# Mutating an antibody Fv against a Bacteroidota thioredoxin

The target was thioredoxin from Bacteroidota, possibly a single domain of it: MQNVFSYADFSQKMEGHDRVALLIHNPENEFSRCAFRSITEALHLSQTISVFIADVSQVRDIHSVYRIENEPSLLLFVKGELVNVVEGCHESDYFKAMMDHGLSGKN

The starting Fv, with each chain numbered sequentially, was: VH: EVQLVESGGGLVQPGGSLRLSCAASGFSISSSSSHWVRQAPGKGLEWVASISGSGSRTYYADSVKGRFTISADTSKNTAYLQMNSLRAEDTAVYYCARYGGGGVTRIFAYWGQGTLVTVSS VL: DIQMTQSPSSLSASVGDRVTITCRASQSIKNFLAWYQQKPGKAPKLLIYSASSLQSGVPSRFSGSRSGTDFTLTISSLQPEDFATYYCQQNLGAPRTFGQGTKVEIK

None of these binders was made or assayed, so every structure and binding effect here is a computed prediction.

Round 1. Light-chain Ser52 to Asp probably left the predicted affinity level with the reference, the best design so far and here the starting Fv. Neither side chain at this CDR-L2 position made steady contact with the target, so the added negative charge apparently had no partner. The mutation was not kept.

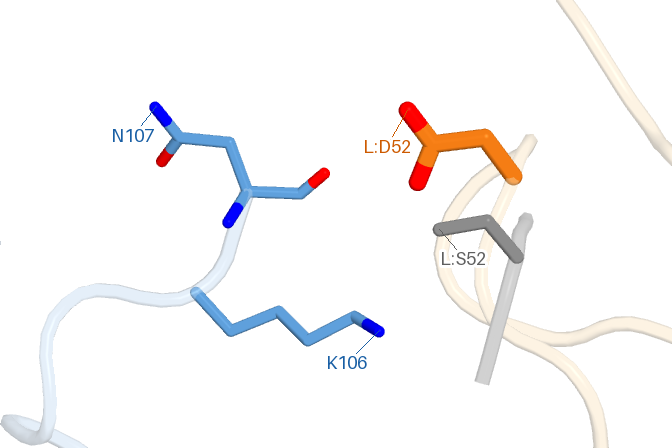
Light-chain Ser52 to Asp with target Lys106 and Asn107, showing the old side chain in gray, the new one in orange and target residues in blue. Each close-up shows one of several predicted models, with close polar atoms joined by dashes; some don't hold up in repeat predictions, and the text doesn't count them.

Round 2. With heavy-chain Ser52 to Thr, heavy-chain Gly103 to Asp and light-chain Phe32 to Tyr, the interface was predicted to bind far worse. In the reference, Ser52 lay against target Asn70, the Gly103 backbone hydrogen-bonded to target Asn84, and Phe32 rested on target Leu82, Asn84 and Val85. The variant could not be placed reliably on the target, so the loss could not be traced to any one mutation. All three were dropped.

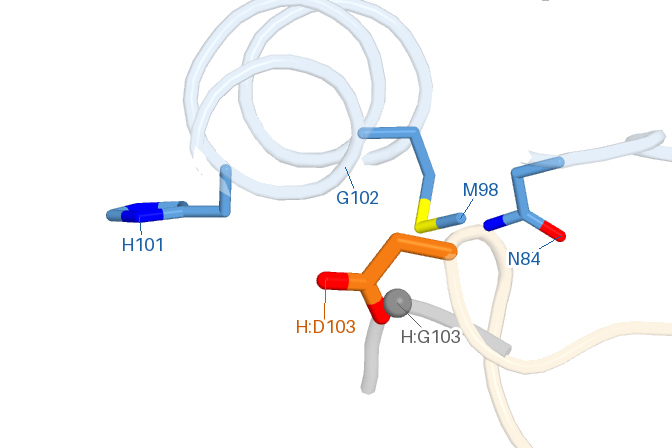
Heavy-chain Gly103 to Asp, overlaid on the earlier design's pose, with target Asn84, Met98, His101 and Gly102.

Round 3. If heavy-chain Gly101 to His was made, the binder was expected to hold the target about equally well. This CDR-H3 glycine only grazed target Tyr94, and the histidine only grazed target His90. The larger side chain seemingly found nothing substantial to grip, and glycine stayed.

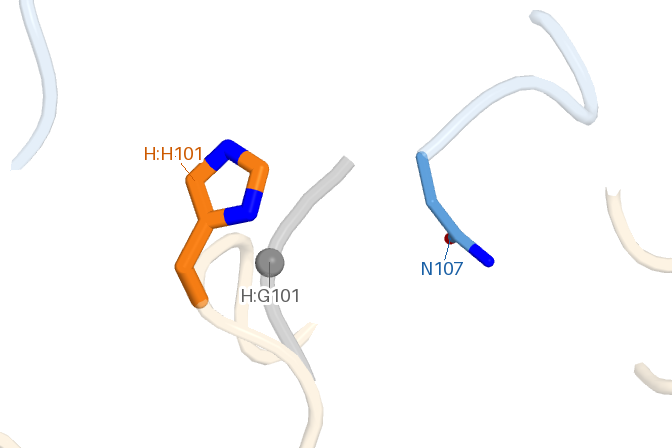
Heavy-chain Gly101 to His with target Asn107, the old binder superimposed on the new pose.

Round 4. The heavy-chain Gly102 to Leu variant, modelled with the target, seemed no different as a binder. Light contact with target Tyr94 and Met98 gave way to a backbone hydrogen bond to target His90, and heavy-chain Val104 settled against target Tyr94. However, heavy-chain Gly103 lost its bond to target Asn84, and heavy-chain Thr105 lost its hold on target Val85 and Val86. Gains and losses within CDR-H3 may have cancelled, and the reference stood.

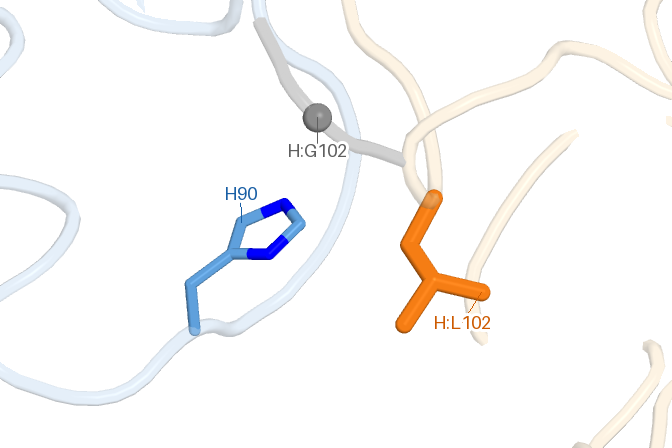
Heavy-chain Gly102 to Leu with target His90, the old binder superimposed on the new pose.

Round 5. Versus the reference, heavy-chain Ser56 to Gly was predicted to bind about equally well. Neither residue at this CDR-H2 position touched the target consistently, which suggested that the hydroxyl was dispensable. Heavy-chain Thr105 picked up packing against target Val85 without evident benefit, and the mutation was set aside.

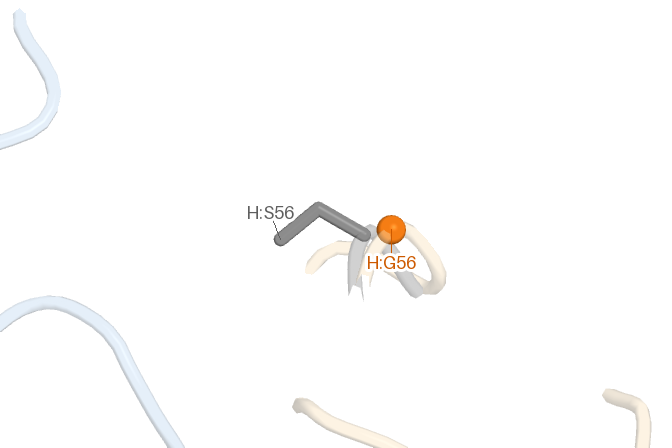
Heavy-chain Ser56 to Gly, the old binder superimposed on the new pose, with no target residue near enough to draw.

Round 6. Light-chain Lys30 to Trp together with light-chain Gly93 to Arg probably sank the predicted affinity below the reference. Lys30 in CDR-L1 had brushed target Glu81 and Leu82, while Gly93 in CDR-L3 had brushed target Arg67 and Glu69. Either bulky replacement might have crowded the interface, but the variant's pose was too uncertain to tell. Both were discarded.

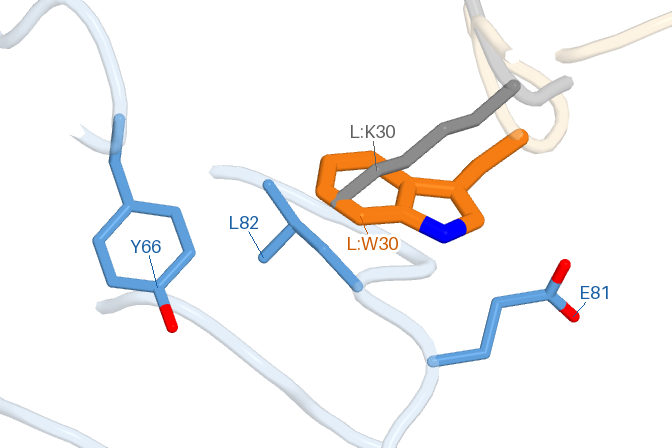
Light-chain Lys30 to Trp with target Tyr66, Glu81 and Leu82.

Round 7. For the light-chain Lys30 to Phe variant, the modelled interface bound better. Where lysine had made only glancing contact, the phenyl ring packed against target Tyr66 and Leu82, plausibly burying their nonpolar surfaces. Light-chain framework Arg66 also formed a salt bridge with target Glu81, although heavy-chain Ser30 left target Phe31. The position evidently accepted an aromatic ring, so the loss in round 6 may have come from tryptophan's greater size or from the accompanying arginine. This variant became the reference.

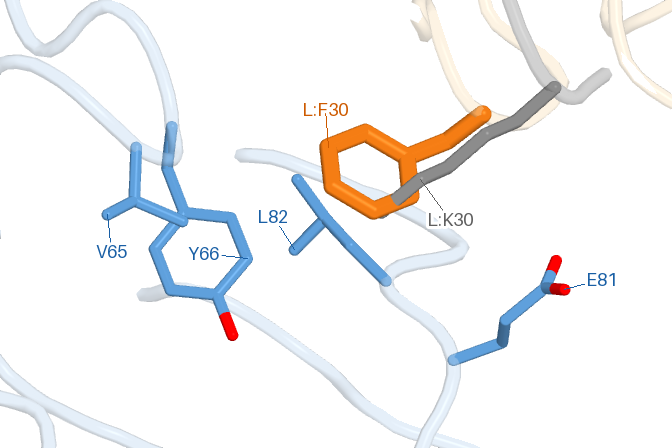
Light-chain Lys30 to Phe with target Val65, Tyr66, Glu81 and Leu82.

Round 8. If heavy-chain Ser54 to Tyr was made, the binder was expected to bind better. The CDR-H2 serine had packed only against target Phe31. Tyrosine kept that contact, reached target Asn70, Glu87 and Gly88, and hydrogen-bonded to Glu87. A broad ring with a polar tip likely suited this mixed surface, which serine was too short to span. Tyr54 was carried forward.

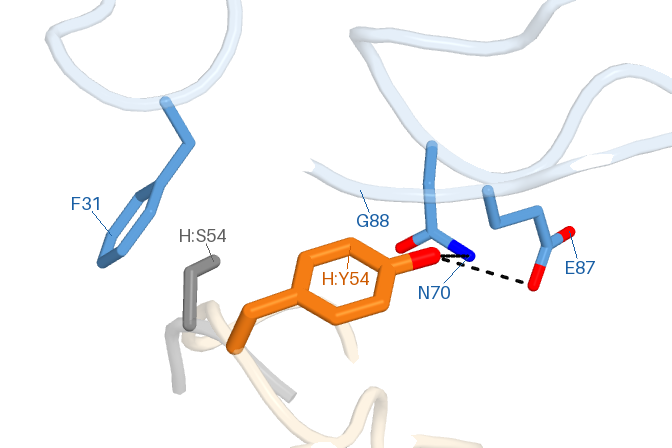
Heavy-chain Ser54 to Tyr with target Phe31, Asn70, Glu87 and Gly88.

Round 9. Modelled in complex, the heavy-chain Val104 to Leu variant appeared neither stronger nor weaker. Valine had skimmed target Asn84, Lys106 and Asn107, and leucine made no lasting contact. In this pose the position apparently contributed little, and valine was retained.

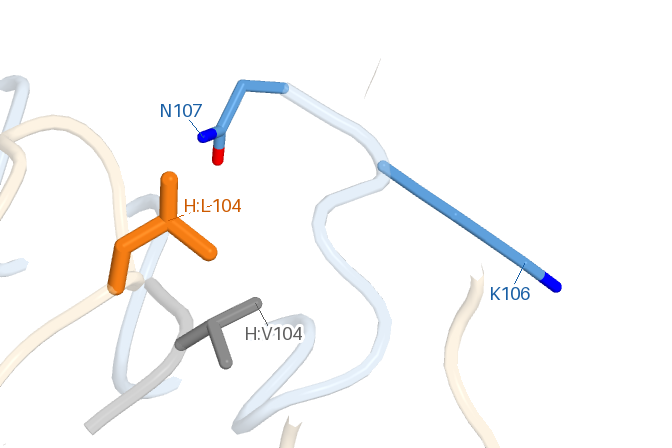
Heavy-chain Val104 to Leu with target Lys106 and Asn107.

Round 10. Against the reference, heavy-chain Arg57 to Asn combined with heavy-chain Gly102 to Pro was predicted to bind better. Asn57 kept the hydrogen bond to the backbone of target Glu69 and traded a salt bridge with target Glu71 for a hydrogen bond to target Asn70. Pro102 preserved the backbone bond that glycine had by then made to target Tyr94, and added packing against it. Heavy-chain Gly103 gained a backbone-to-backbone bond with target Glu87, while heavy-chain Arg106 lost its salt bridge to Glu87 and light-chain Phe32 left target Val85. Proline may have steadied the glycine-rich loop, but the mutations' effects could not be separated. Both entered the reference.

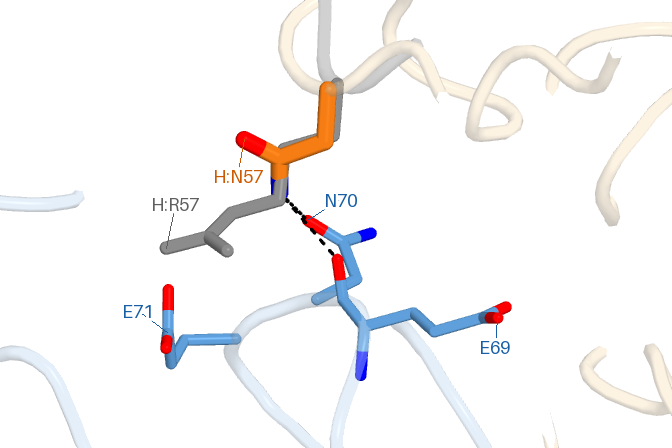
Heavy-chain Arg57 to Asn with target Glu69, Asn70 and Glu71.

Round 11. Light-chain Phe32 to Leu with light-chain Tyr49 to Lys probably lowered the predicted affinity. Phe32 had covered target Leu82, Val83 and Asn84, whereas leucine reached only the first two. Framework position 49 had no steady contact before or after. Light-chain Ser50 gained a hydrogen bond to the backbone of target Val83, and light-chain Leu92 met target Tyr66. Reduced coverage of the target strand may have outweighed these gains, though the lysine could also have contributed. Neither mutation was kept.

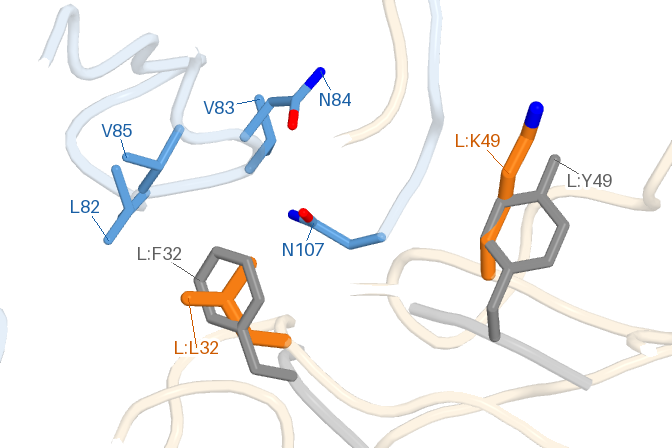
Light-chain Phe32 to Leu and Tyr49 to Lys with target Leu82, Val83, Asn84, Val85 and Asn107.

Round 12. With heavy-chain Ser52 to Gly, light-chain Phe32 to Leu and light-chain Ala94 to Pro, the computed interface bound far worse. Gly52 kept only a faint touch on target Asn70, and Leu32 packed against target Leu82 alone. Pro94 lay against target Glu69 but lost alanine's backbone hydrogen bond to it, as would be expected of a residue with no amide hydrogen. Light-chain Ser50 and Leu92 gained the same contacts as in round 11, but weakening three sites at once probably cost more. The reference was unchanged.

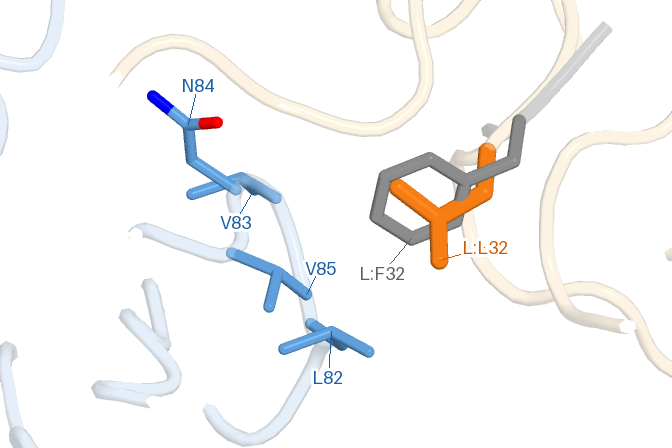
Light-chain Phe32 to Leu with target Leu82, Val83, Asn84 and Val85.

Round 13. If heavy-chain Pro102 to Thr and light-chain Tyr49 to Gln were made, the binder was expected to bind worse. Threonine lost proline's packing and backbone bond with target Tyr94, merely grazing it and target Met98, while position 49 still had no steady partner. The pose shifted, and heavy-chain Gly103 and Thr105 let go of target Glu87. Heavy-chain Arg106 regained its salt bridge there, and heavy-chain Tyr54 and light-chain Phe32 recovered some packing. The result fitted a role for proline in shaping CDR-H3 without proving it, and both mutations were dropped.

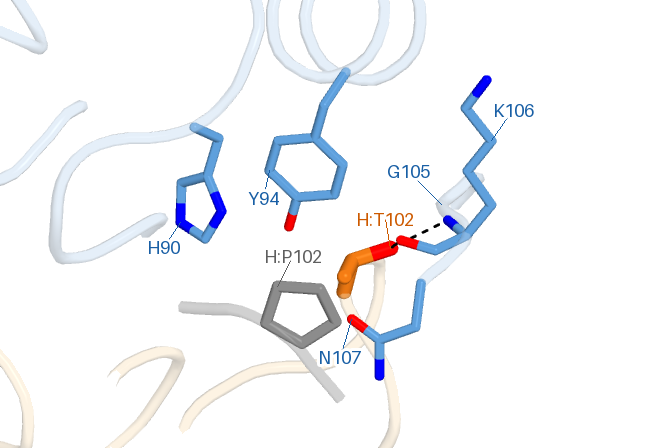
Heavy-chain Pro102 to Thr with target His90, Tyr94, Gly105, Lys106 and Asn107.

Round 14. The modelled heavy-chain Thr105 to Arg variant seemed about as strong a binder as the reference. Threonine had packed against target Glu87, but arginine formed no salt bridge with it and only brushed target Val85. New packing of heavy-chain Tyr54 on target Asn70 and light-chain Phe32 on target Val85 may have offset the loss. The reference stood.

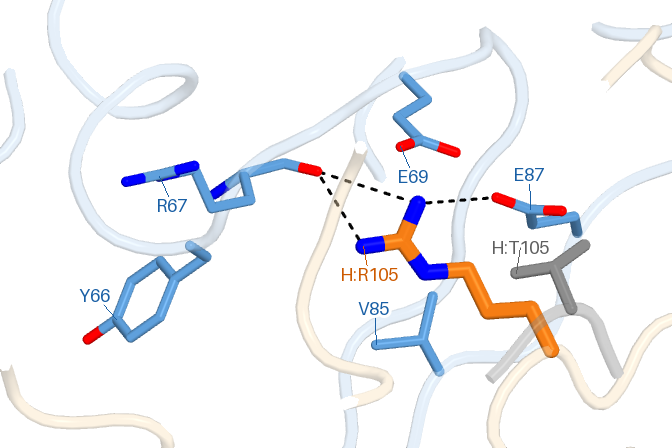
Heavy-chain Thr105 to Arg with target Tyr66, Arg67, Glu69, Val85 and Glu87.

Round 15. Versus the reference, heavy-chain Gly103 to Trp, heavy-chain Thr105 to Arg and light-chain Ser53 to Asn were together predicted to bind better. The pose shifted, and position 103 exchanged its bond to target Glu87 for backbone bonds to target Asn84 and Asn107. Its new indole packed against target Tyr94, Ala97, Met98, His101 and Asn107, a largely helical patch offering nonpolar surface. Asn53, unlike serine, engaged the target, bonding to the Gly105 backbone and packing against Lys106. Heavy-chain Val104 gripped target Lys106 and Asn107, and heavy-chain Pro102 moved its packing from target Tyr94 to Asn107. Arg105 made only marginal contacts and had been neutral alone, so the other two mutations were likelier sources of the gain, though neither was isolated. All three were carried forward.

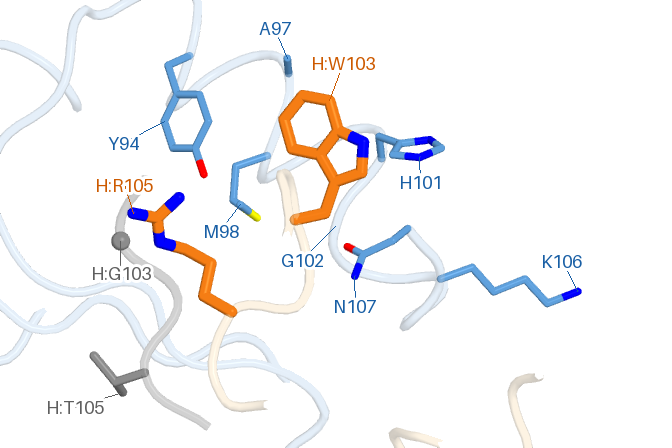
Heavy-chain Gly103 to Trp and Thr105 to Arg with target Tyr94, Ala97, Met98, His101, Lys106 and Asn107, the old binder superimposed on the new pose.

Round 16. Heavy-chain Val104 to Thr with light-chain Tyr49 to Ser probably brought the predicted affinity below the reference. Both original residues now held the target's C-terminal tail: Val104 packed along Gly105 to Asn107, Tyr49 packed against Lys106 and Asn107, and each hydrogen-bonded with Asn107. Threonine only grazed target Tyr94, and serine had no steady contact. Heavy-chain Pro102 and Trp103 also lost contacts with target Asn107, and Trp103 lost its bond to target Asn84. Releasing the tail probably explained the loss, and neither mutation was kept.

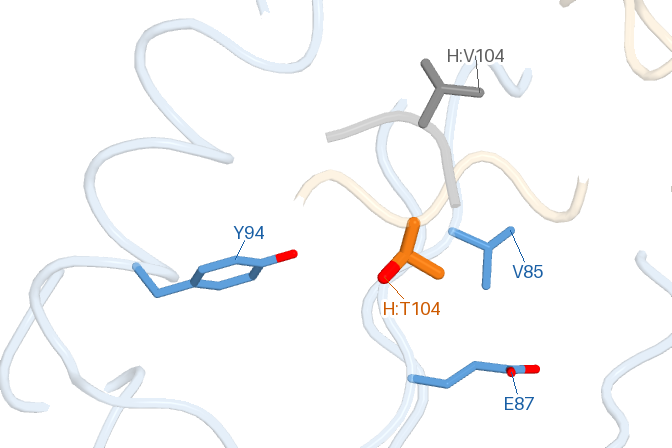
Heavy-chain Val104 to Thr with target Val85, Glu87 and Tyr94, the old binder superimposed on the new pose.

Round 17. For the heavy-chain Tyr54 to Ser variant, the interface was predicted to bind worse. Tyrosine had packed against target Glu87 and Gly88, while serine touched only target Phe31. Light-chain Phe30 gained packing against target Glu81, apparently too little to compensate. This reversal supported round 8 and suggested that the ring mattered even without its earlier hydrogen bond. Tyr54 stayed.

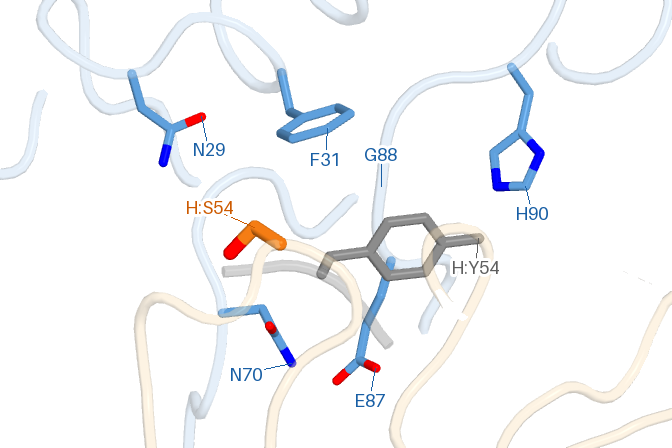
Heavy-chain Tyr54 to Ser with target Asn29, Phe31, Asn70, Glu87, Gly88 and His90.

The best design was that of round 15, which had a confidently modelled interface and was predicted to bind far better than the start. It carried heavy-chain Tyr54, Asn57, Pro102, Trp103 and Arg105, with light-chain Phe30 and Asn53.

Its sequence was: VH: EVQLVESGGGLVQPGGSLRLSCAASGFSISSSSSHWVRQAPGKGLEWVASISGYGSNTYYADSVKGRFTISADTSKNTAYLQMNSLRAEDTAVYYCARYGGPWVRRIFAYWGQGTLVTVSS VL: DIQMTQSPSSLSASVGDRVTITCRASQSIFNFLAWYQQKPGKAPKLLIYSASNLQSGVPSRFSGSRSGTDFTLTISSLQPEDFATYYCQQNLGAPRTFGQGTKVEIK

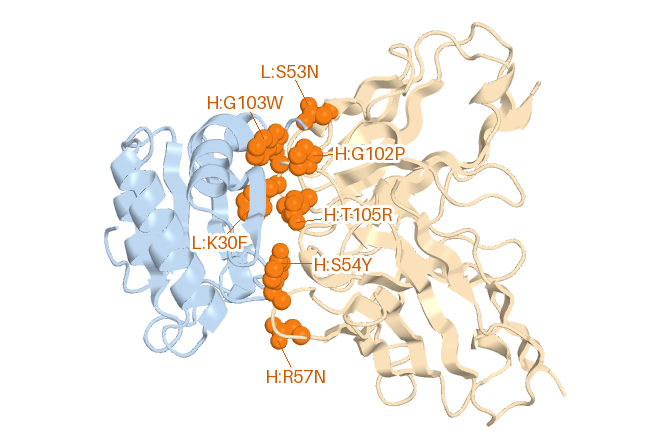
The whole final complex, with the target in pale blue, the binder in pale orange and side chains that differ from the start as orange spheres.

Overall, the predictions favored aromatic side chains on several patches of this target. The clearest cases, each tested singly, were light-chain Phe30 on target Tyr66 and Leu82, and heavy-chain Tyr54 on target Glu87 and Gly88. Evidence from combined mutations also favored heavy-chain Trp103 against the target helix from Tyr94 to His101, with proline just before it, and light-chain Phe32 along the target strand from Leu82 to Val85. The target's tail was held by nonpolar heavy-chain Val104, aromatic light-chain Tyr49 and polar light-chain Asn53.

Around these, the favored design paired acidic target residues with arginines: heavy-chain Arg106 with Glu69 and Glu87, light-chain Arg96 with Glu69, and light-chain Arg66 with Glu81. Target Glu69 also took hydrogen bonds from heavy-chain Asn57 and Tyr59 and the backbone of light-chain Ala94.

The predictions argued against shrinking heavy-chain Tyr54. Less certainly, they disfavored combinations that replaced light-chain Phe32 or Tyr49, altered heavy-chain Ser52, Pro102 or the tail-bound Val104, or put proline at light-chain position 94. Single mutations that made no firm new side-chain contact left predicted binding about where it was.